# Reshaping a minibinder against a DUF4402 protein

The target is a DUF4402 domain-containing protein from an unclassified Novosphingobium.

Target sequence: MMALAVCACFHSTQGIAKERATAQARAEAIVVAPLSFFKVDDLDFARFIAGTTSGTIVMSPSGARAATGGVRLAGSAGTPARFAGFGRYNQVVSIAISNTSVRLTRVGGTETMRLDTFVIGSTPEAQLTTSPLAFRIASQSGMFNFPVGATLRVSARQAPGAYRGSFSVTLQYQ

Starting binder: MSDDDDDEVFIEIDIIYKKDNPDKYLVQFRLNGGPWIEIEAPADRPNRENDVRKAIFLSAQYAEQRGYKKFYFEEEVIEE

Computed backbone of the complex, before any changes:
């Protein structure tokens, strides 16, 4: 037997007649620990119409949108943010946001809207601030996920367009 | 110990990016060598590492709904 010979290497192939762009990467097997934390869904307020007076859009962690003041909702519902991760069953984690207020900026422009009042879809719901909140990883698998809602502040006669920004959530074991 | 291992699962995952649909990717996975299951998800083009983590999460969520509590993953990124 040729100890080296046979690379039954499933990956061994020779070139095929046509050009191919195949990239393969092996990711590690993930067994619970260390703490893993990542975004699943972006916060999306969807479409709305600004009015002649200012107003807000409240996105609940459940995904319901509610408008106040001059804002009128349009089109389909938006999506709350969602975060997920893996950690150690029955351990307590602290959650905080880096900034309690951020700005969305109009694509191609300088106009902004403030985004604040971040709410995590815990039971009961709680506001995320720079002061850590504690949560216990309740699943035996160590898997967790949670939605995050927020309030968008819309100026009177807010310039039409797409608005984008970002916010950061930090999670660590206690 | 653990022949409680009835609650363990080995999850094989193919994470597939297609040139003709760059805003999405496919997660094809199977549990313990069973039938392949496919989910489509929005791609995070600047952050493919996040796409891989999300694929792992989605497959684990599927398995947890079926009673599994301990997961072992093997994943591969494929460009088509």
């Amino acid at each position: 037997m040729m100890a080296l010979a046979v690379c039954a290497c499933f990956h061994s192939t020779q070139g095929i007649a046509k050009e191919r762009a195949t990239a393969q990467a092996r990711a590690e097997a993930i067994v619970v620990a260390p703490l893993s934390f990542f975004k699943v869904d972006d916060l999306d307020f969807a479409r709305f119409i600004a009015g002649t007076t200012s107003g807000t859009i409240v996105m609940s962690p459940s995904g319901a949108r509610a408008a106040t003041g001059g804002v009128r909702l349009a089109g389909s519902a938006g999506t709350p943010a969602r975060f997920a991760g893996f950690g150690r069953y029955n351990q307590v984690v602290s959650i905080a946001i880096s900034n309690t207020s951020v700005r969305l900026t109009r694509v191609g422009g300088t106009e902004t809207m403030r985004l604040d009042t971040f709410v995590i879809g815990s039971t009961p719901e709680a506001q995320l601030t720079t002061s850590p909140l504690a949560f216990r990883i309740a699943s035996q698998s160590g898997m967790f996920n949670f939605p995050v809602g927020a309030t968008l502040r819309v100026s009177a006669r807010q310039a039409p367009g797409a608005y984008r920004g970002s916010f950061s959530v930090t999670l660590q074991y206690q | 110990m653990s022949d409680d291992d009835d609650d363990e699962v080995f999850i094989e995952i193919d994470i597939i990016y297609k040139k003709d649909n760059p805003d999405k990717y496919l997660v094809q996975f199977r549990l313990n060598g069973g039938p392949w299951i496919e989910i489509e998800a929005p791609a995070d083009r600047p952050n493919r590492e996040n796409d891989v983590r999300k694929a792992i999460f989605l497959s684990a969520q599927y398995a947890e709904q079926r009673g599994y509590k301990k997961f072992y993953f093997e994943e591969e990124v494929i460009e088509e």

All structures and outcomes here come from computation, not from experiment.

## 1. K54F/Q61R/F73Y/E74G

K54F/Q61R/F73Y/E74G is predicted to be a large regression from the starting design, our first baseline. In that design, binder Lys54 forms a salt bridge with target Asp41 and a hydrogen bond to the backbone of target Val40. Phenylalanine's side chain can do neither. The variant also replaces binder Gln61 and Glu74, which lie against target Met143 and Arg26 respectively. No reliable complex emerges, and the blame cannot be divided.

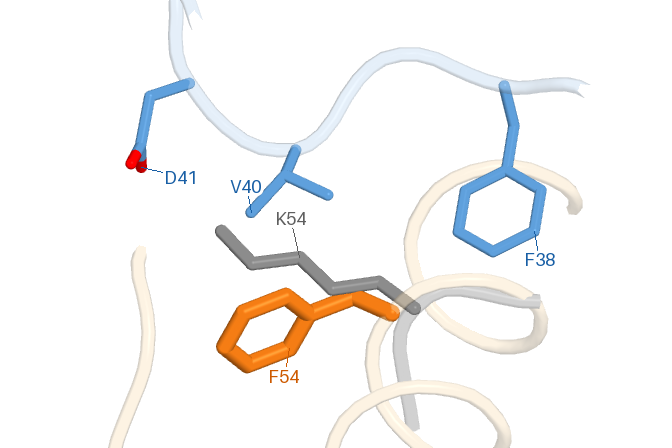
K54F laid onto the baseline pose, with the old side chain gray, the new one orange, and target Phe38, Val40 and Asp41 blue. Throughout, dashed lines are the polar contacts of just the one model drawn; the description keeps to bonds found in a majority of the models.

## 2. F57I/A60S/E64M/F71V

Judged against the baseline, F57I/A60S/E64M/F71V confers greatly diminished predicted binding, with no dependable placement on the target. Phe57, on the binder's helix, originally covers target Phe38, Val40, Ala84, Met143 and Asn145. Binder Ala60 and Phe71 meet target Phe86, while binder Glu64 hydrogen-bonds to target Ser139 and Ser141. Losing two rings and those bonds together probably removes too much.

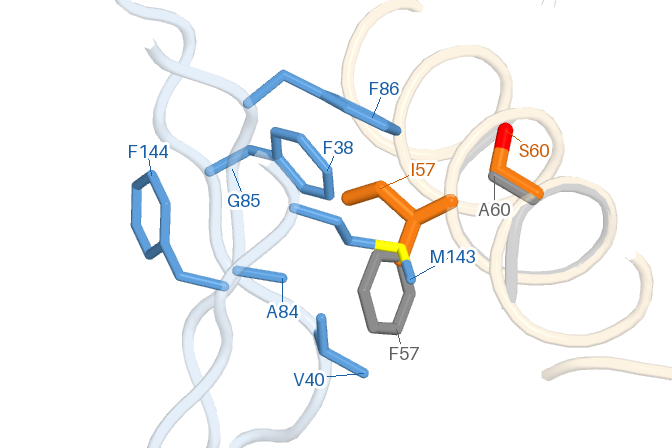
F57I/A60S laid onto the baseline pose, near target Phe38, Val40, Phe86 and Met143.

## 3. N50M/F71V

N50M/F71V leaves the design a much weaker binder in the prediction, its position unresolved. Methionine cannot readily reproduce the hydrogen bond from binder Asn50 to the backbone of target Lys39. Valine may be too short to span target Phe86 and Ser141 as binder Phe71 does. Either loss could be responsible.

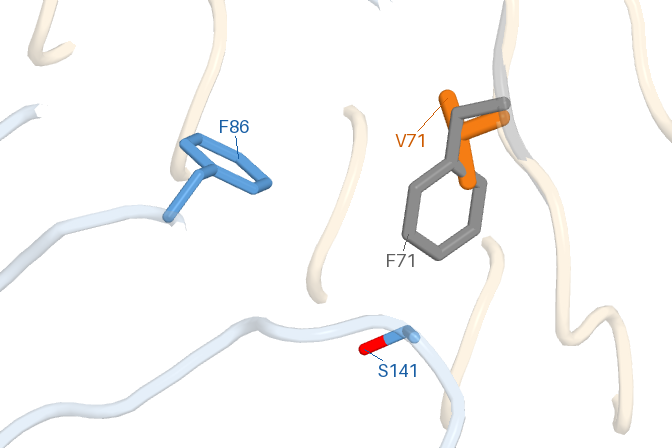
F71V laid onto the baseline pose, beside target Phe86 and Ser141.

## 4. N47D/E75Y

The N47D/E75Y variant is expected to bind about as tightly as the baseline. Binder position 47, in a loop, has no lasting contact before or after. Binder Glu75 only grazes target Ala27, and tyrosine finds no steady partner as the pose shifts. Neither change is kept.

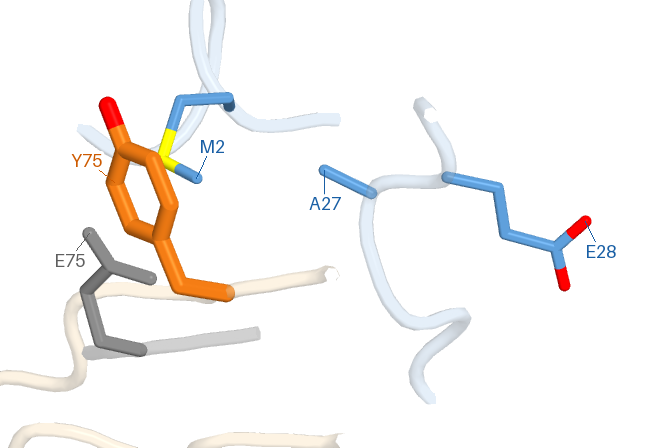
E75Y with target Met2, Ala27 and Glu28.

## 5. D14H/E74Q

For D14H/E74Q, the prediction is essentially no change from the baseline, which stays. Binder position 14 makes no steady contact either way. The pose moves and binder Gln74 gives up the glutamate's contact with target Arg26, suggesting that this pairing contributes little.

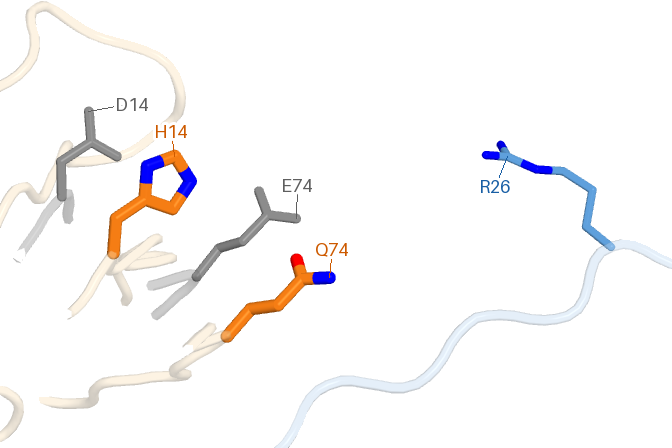
D14H/E74Q with target Arg26.

## 6. K54L/V77H

Compared with the baseline, K54L/V77H sharply diminishes modelled binding and yields no trustworthy complex. Binder Val77 has no regular contact to lose, so suspicion falls on Lys54. Leucine offers hydrocarbon to target Val40, but no charged tip for that residue's backbone or for target Asp41. With two changes present, this remains an inference.

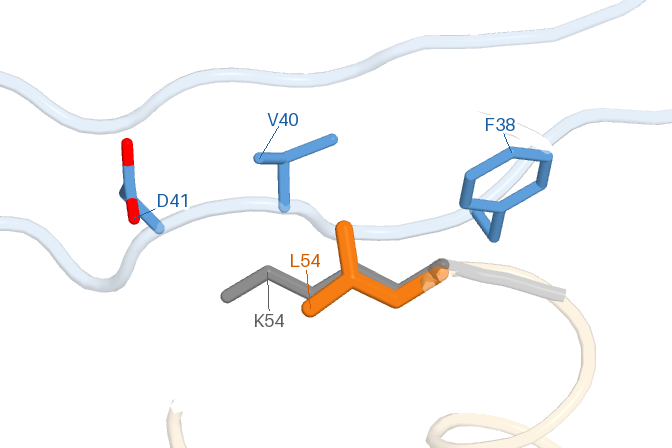
K54L laid onto the baseline pose, beside target Phe38, Val40 and Asp41.

## 7. P46D/E74Q

P46D/E74Q leaves the design about equally good in predicted binding, and it is not adopted. Binder loop position 46 stays out of the interface. In a shifted pose, binder Gln74 merely brushes target Arg26, Ala27 and Glu28, again suggesting that the glutamate is dispensable.

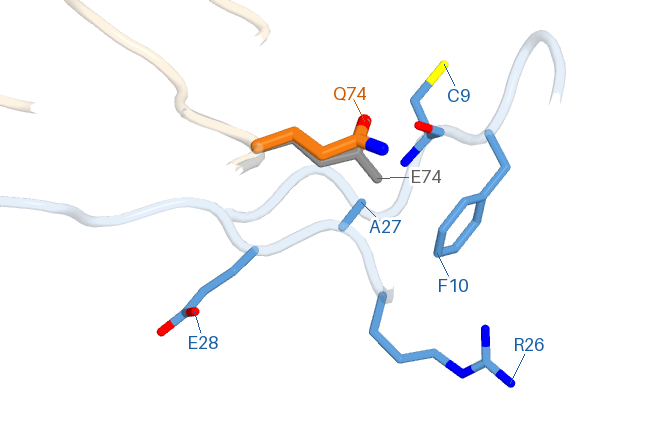
E74Q with the old binder laid onto the new pose, near target Arg26, Ala27 and Glu28.

## 8. F71N/V77F

The F71N/V77F variant is predicted to bind far less tightly than the baseline, and finds no convincing fit. Small, polar asparagine replaces the binder ring that rests on target Phe86 and Ser141. A new phenylalanine farther along the same strand does not compensate, so the ring's location probably matters.

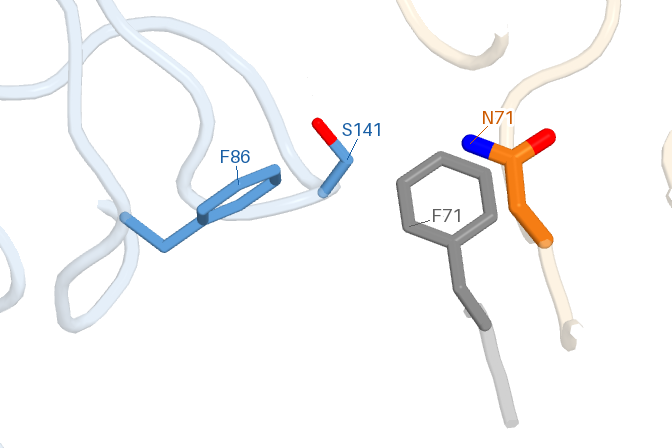
F71N with target Phe86 and Ser141.

## 9. D20K/K54R

D20K/K54R is computed to be level with the baseline, which is retained. Binder loop position 20 does not engage the target. Although the pose shifts and packing against target Val40 is lost, binder Arg54 preserves the hydrogen bond to its backbone and the salt bridge to target Asp41. A positively charged donor appears to suit this spot, in contrast to phenylalanine or leucine.

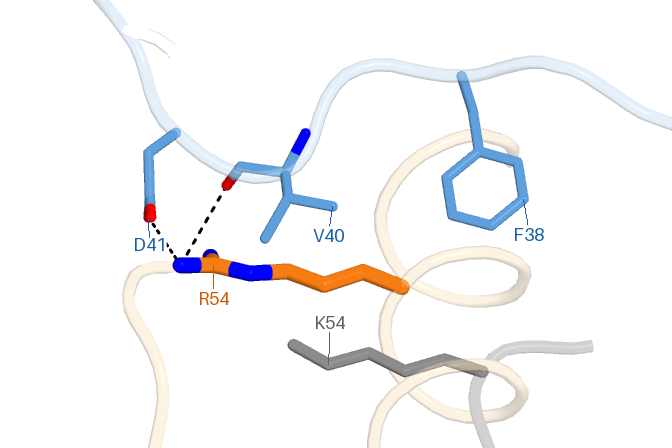
K54R with target Phe38, Val40 and Asp41.

## 10. K69I/F71L

Against the baseline, K69I/F71L confers much poorer predicted binding, leaving the complex uncertain. Binder Lys69 originally leans on target Gln140 from a loop. Leucine keeps binder position 71 hydrophobic, but lacks a flat aromatic face for target Phe86. This variant alone cannot separate the two effects.

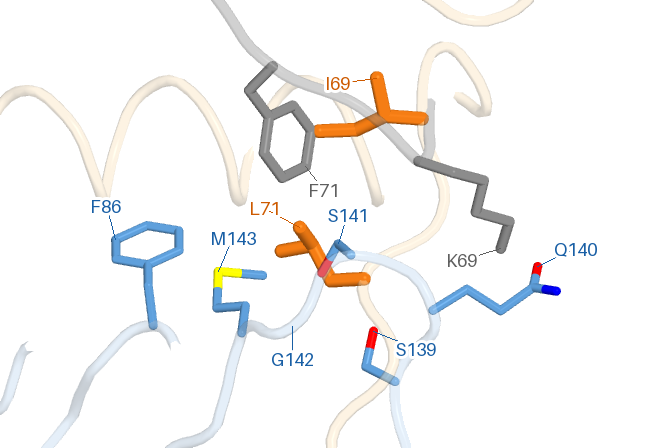
K69I/F71L laid onto the baseline pose, near target Phe86, Gln140, Ser141 and Met143.

## 11. Q65E

Q65E leaves an about equally good binder in the model and is not carried forward. The pose shifts, but neither glutamine nor glutamate holds a target contact from this position on the binder's helix. The added charge apparently has little to act on.

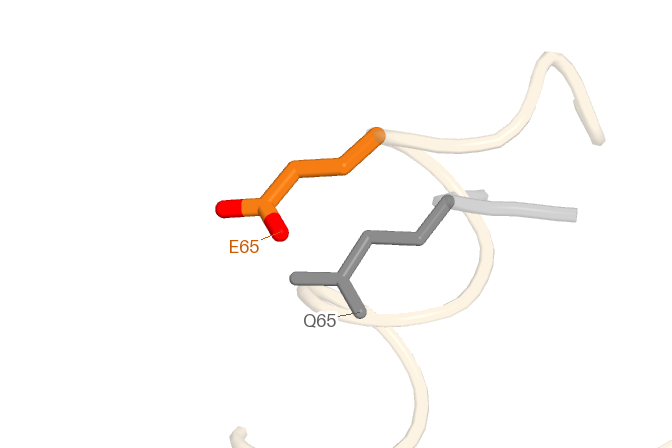
Q65E, with no target residue near enough to draw.

## 12. K69I

Taken alone, K69I is predicted to bind more tightly than the baseline, and becomes the new one. Binder Ile69 retains the contact with target Gln140 and adds Ser141; its branched side chain may fit this loop better than flexible lysine. The gain comes despite a shift that separates binder Phe57 from target Val40. It also points to F71L as the likely problem in variant 10.

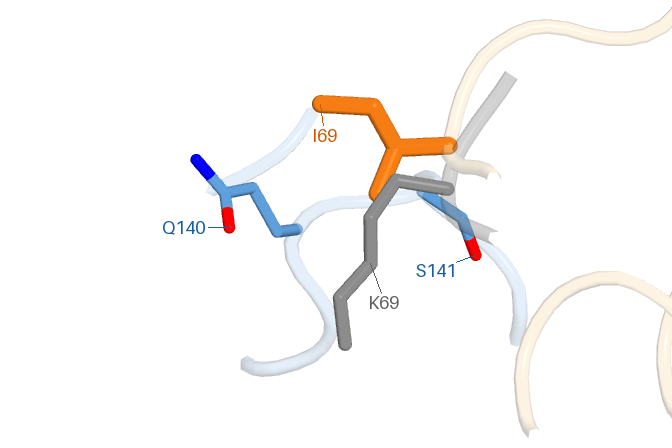
K69I with target Gln140 and Ser141.

## 13. P46D/I56Q/F57W/Q61M

P46D/I56Q/F57W/Q61M is a predicted improvement on the baseline, and all four changes are kept. Binder Trp57 holds target Phe38, Ala84, Phe86, Met143 and Asn145, and its larger ring system regains Val40. Binder Met61 settles against target Met143, which glutamine only skims in the K69I design.

Binder Gln56 has less contact with target Phe86 than isoleucine does, but binder Phe73 now reaches that ring. Binder Asp46 makes no steady contact. Fuller coverage of the hydrophobic patch plausibly explains the gain, though no single change can claim it.

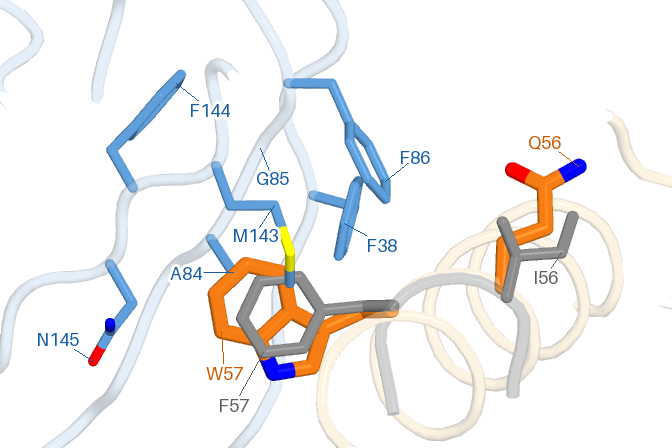
I56Q/F57W near target Phe38, Ala84, Phe86, Met143 and Asn145.

## 14. E79D

Judged against this baseline, E79D confers greatly diminished computed binding and is discarded. Neither acid has a lasting target contact from this position near the binder's end. Yet the pose shifts: binder Lys54 loses both its hydrogen bond and its packing with target Val40, while binder Trp57 picks up target Gly85. Those losses may matter, but the contacts do not explain how this small change causes them.

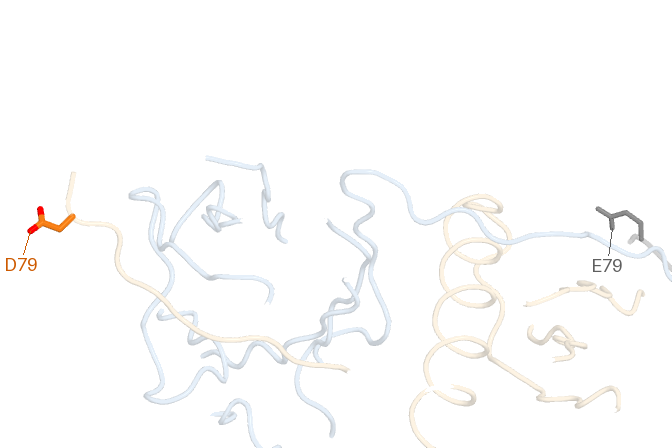
E79D with the old binder laid onto the new pose and no target residue near enough to draw.

## 15. E12Q/I37E

E12Q/I37E makes the design a stronger predicted binder, and it becomes the baseline. One binder strand loses a negative charge, while another gains one in place of a hydrophobic side chain. Neither position consistently touches the target before or after, so the contacts leave this gain unexplained.

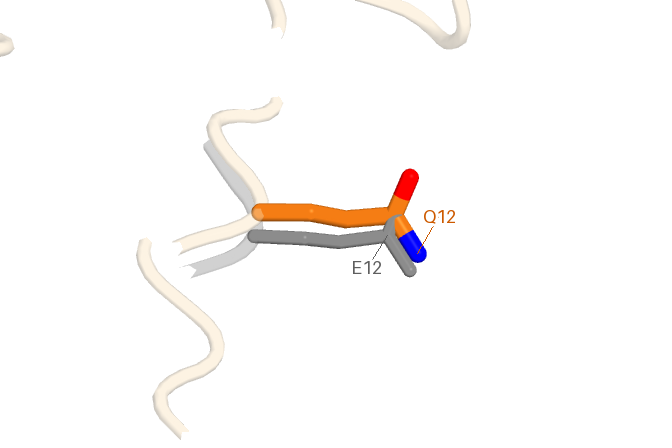
E12Q, with no target residue near enough to draw.

## 16. R53K

On its own, R53K is expected to bind about as tightly as the baseline, so arginine stays. Both side chains lie against target Phe38 from the binder's helix, suggesting that either long, basic residue can cover this ring.

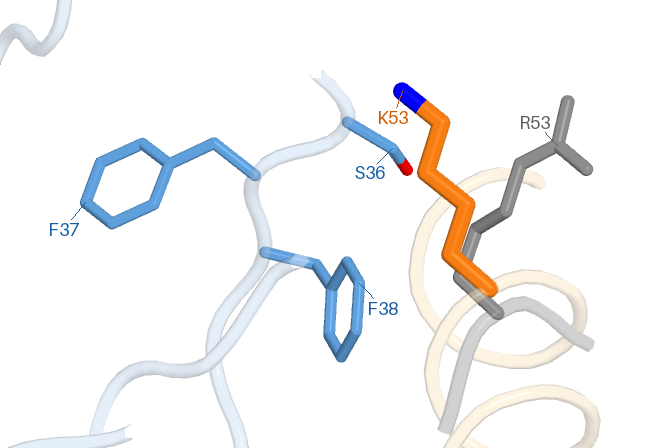
R53K with target Ser36, Phe37 and Phe38.

## The resulting design

The best design is variant 15, which carries E12Q/I37E/P46D/I56Q/F57W/Q61M/K69I. It is predicted to bind far better than the start, with a confidently modelled interface.

Final binder: MSDDDDDEVFIQIDIIYKKDNPDKYLVQFRLNGGPWEEIEAPADRDNRENDVRKAQWLSAMYAEQRGYIKFYFEEEVIEE

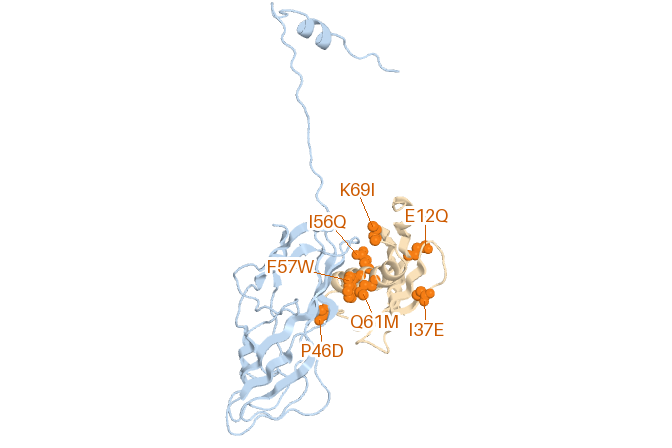
The whole final complex, with the target pale blue, the binder pale orange and side chains that differ from the start as orange spheres.

## What this target wants

The predictions favor broad coverage of the hydrophobic patch formed by target Phe38, Val40, Ala84, Phe86 and Met143. The binder's helix supplies a large aromatic at 57, alanine at 60 and methionine at 61, although Trp57 and Met61 are only tested together with other changes. Arginine or lysine serves at 53. From a binder strand, Phe71 and Phe73 meet target Phe86.

Around the patch, the favored design has polar partners: binder Asp44 and Asn50 for target Lys39, binder Lys54 for the backbone of target Val40, and binder Glu64 for target Ser139 and Ser141. Arginine is tolerated at 54, and the starting salt bridge to target Asp41 is absent from the final model. At binder position 69, beside target Gln140 and Ser141, isoleucine is preferred to lysine.

The predictions argue against replacing binder Phe71 with smaller, nonaromatic residues or making position 54 hydrophobic, though both lessons come from combined changes. They also disfavor E79D, a reminder to recheck the whole interface after even a conservative change outside it.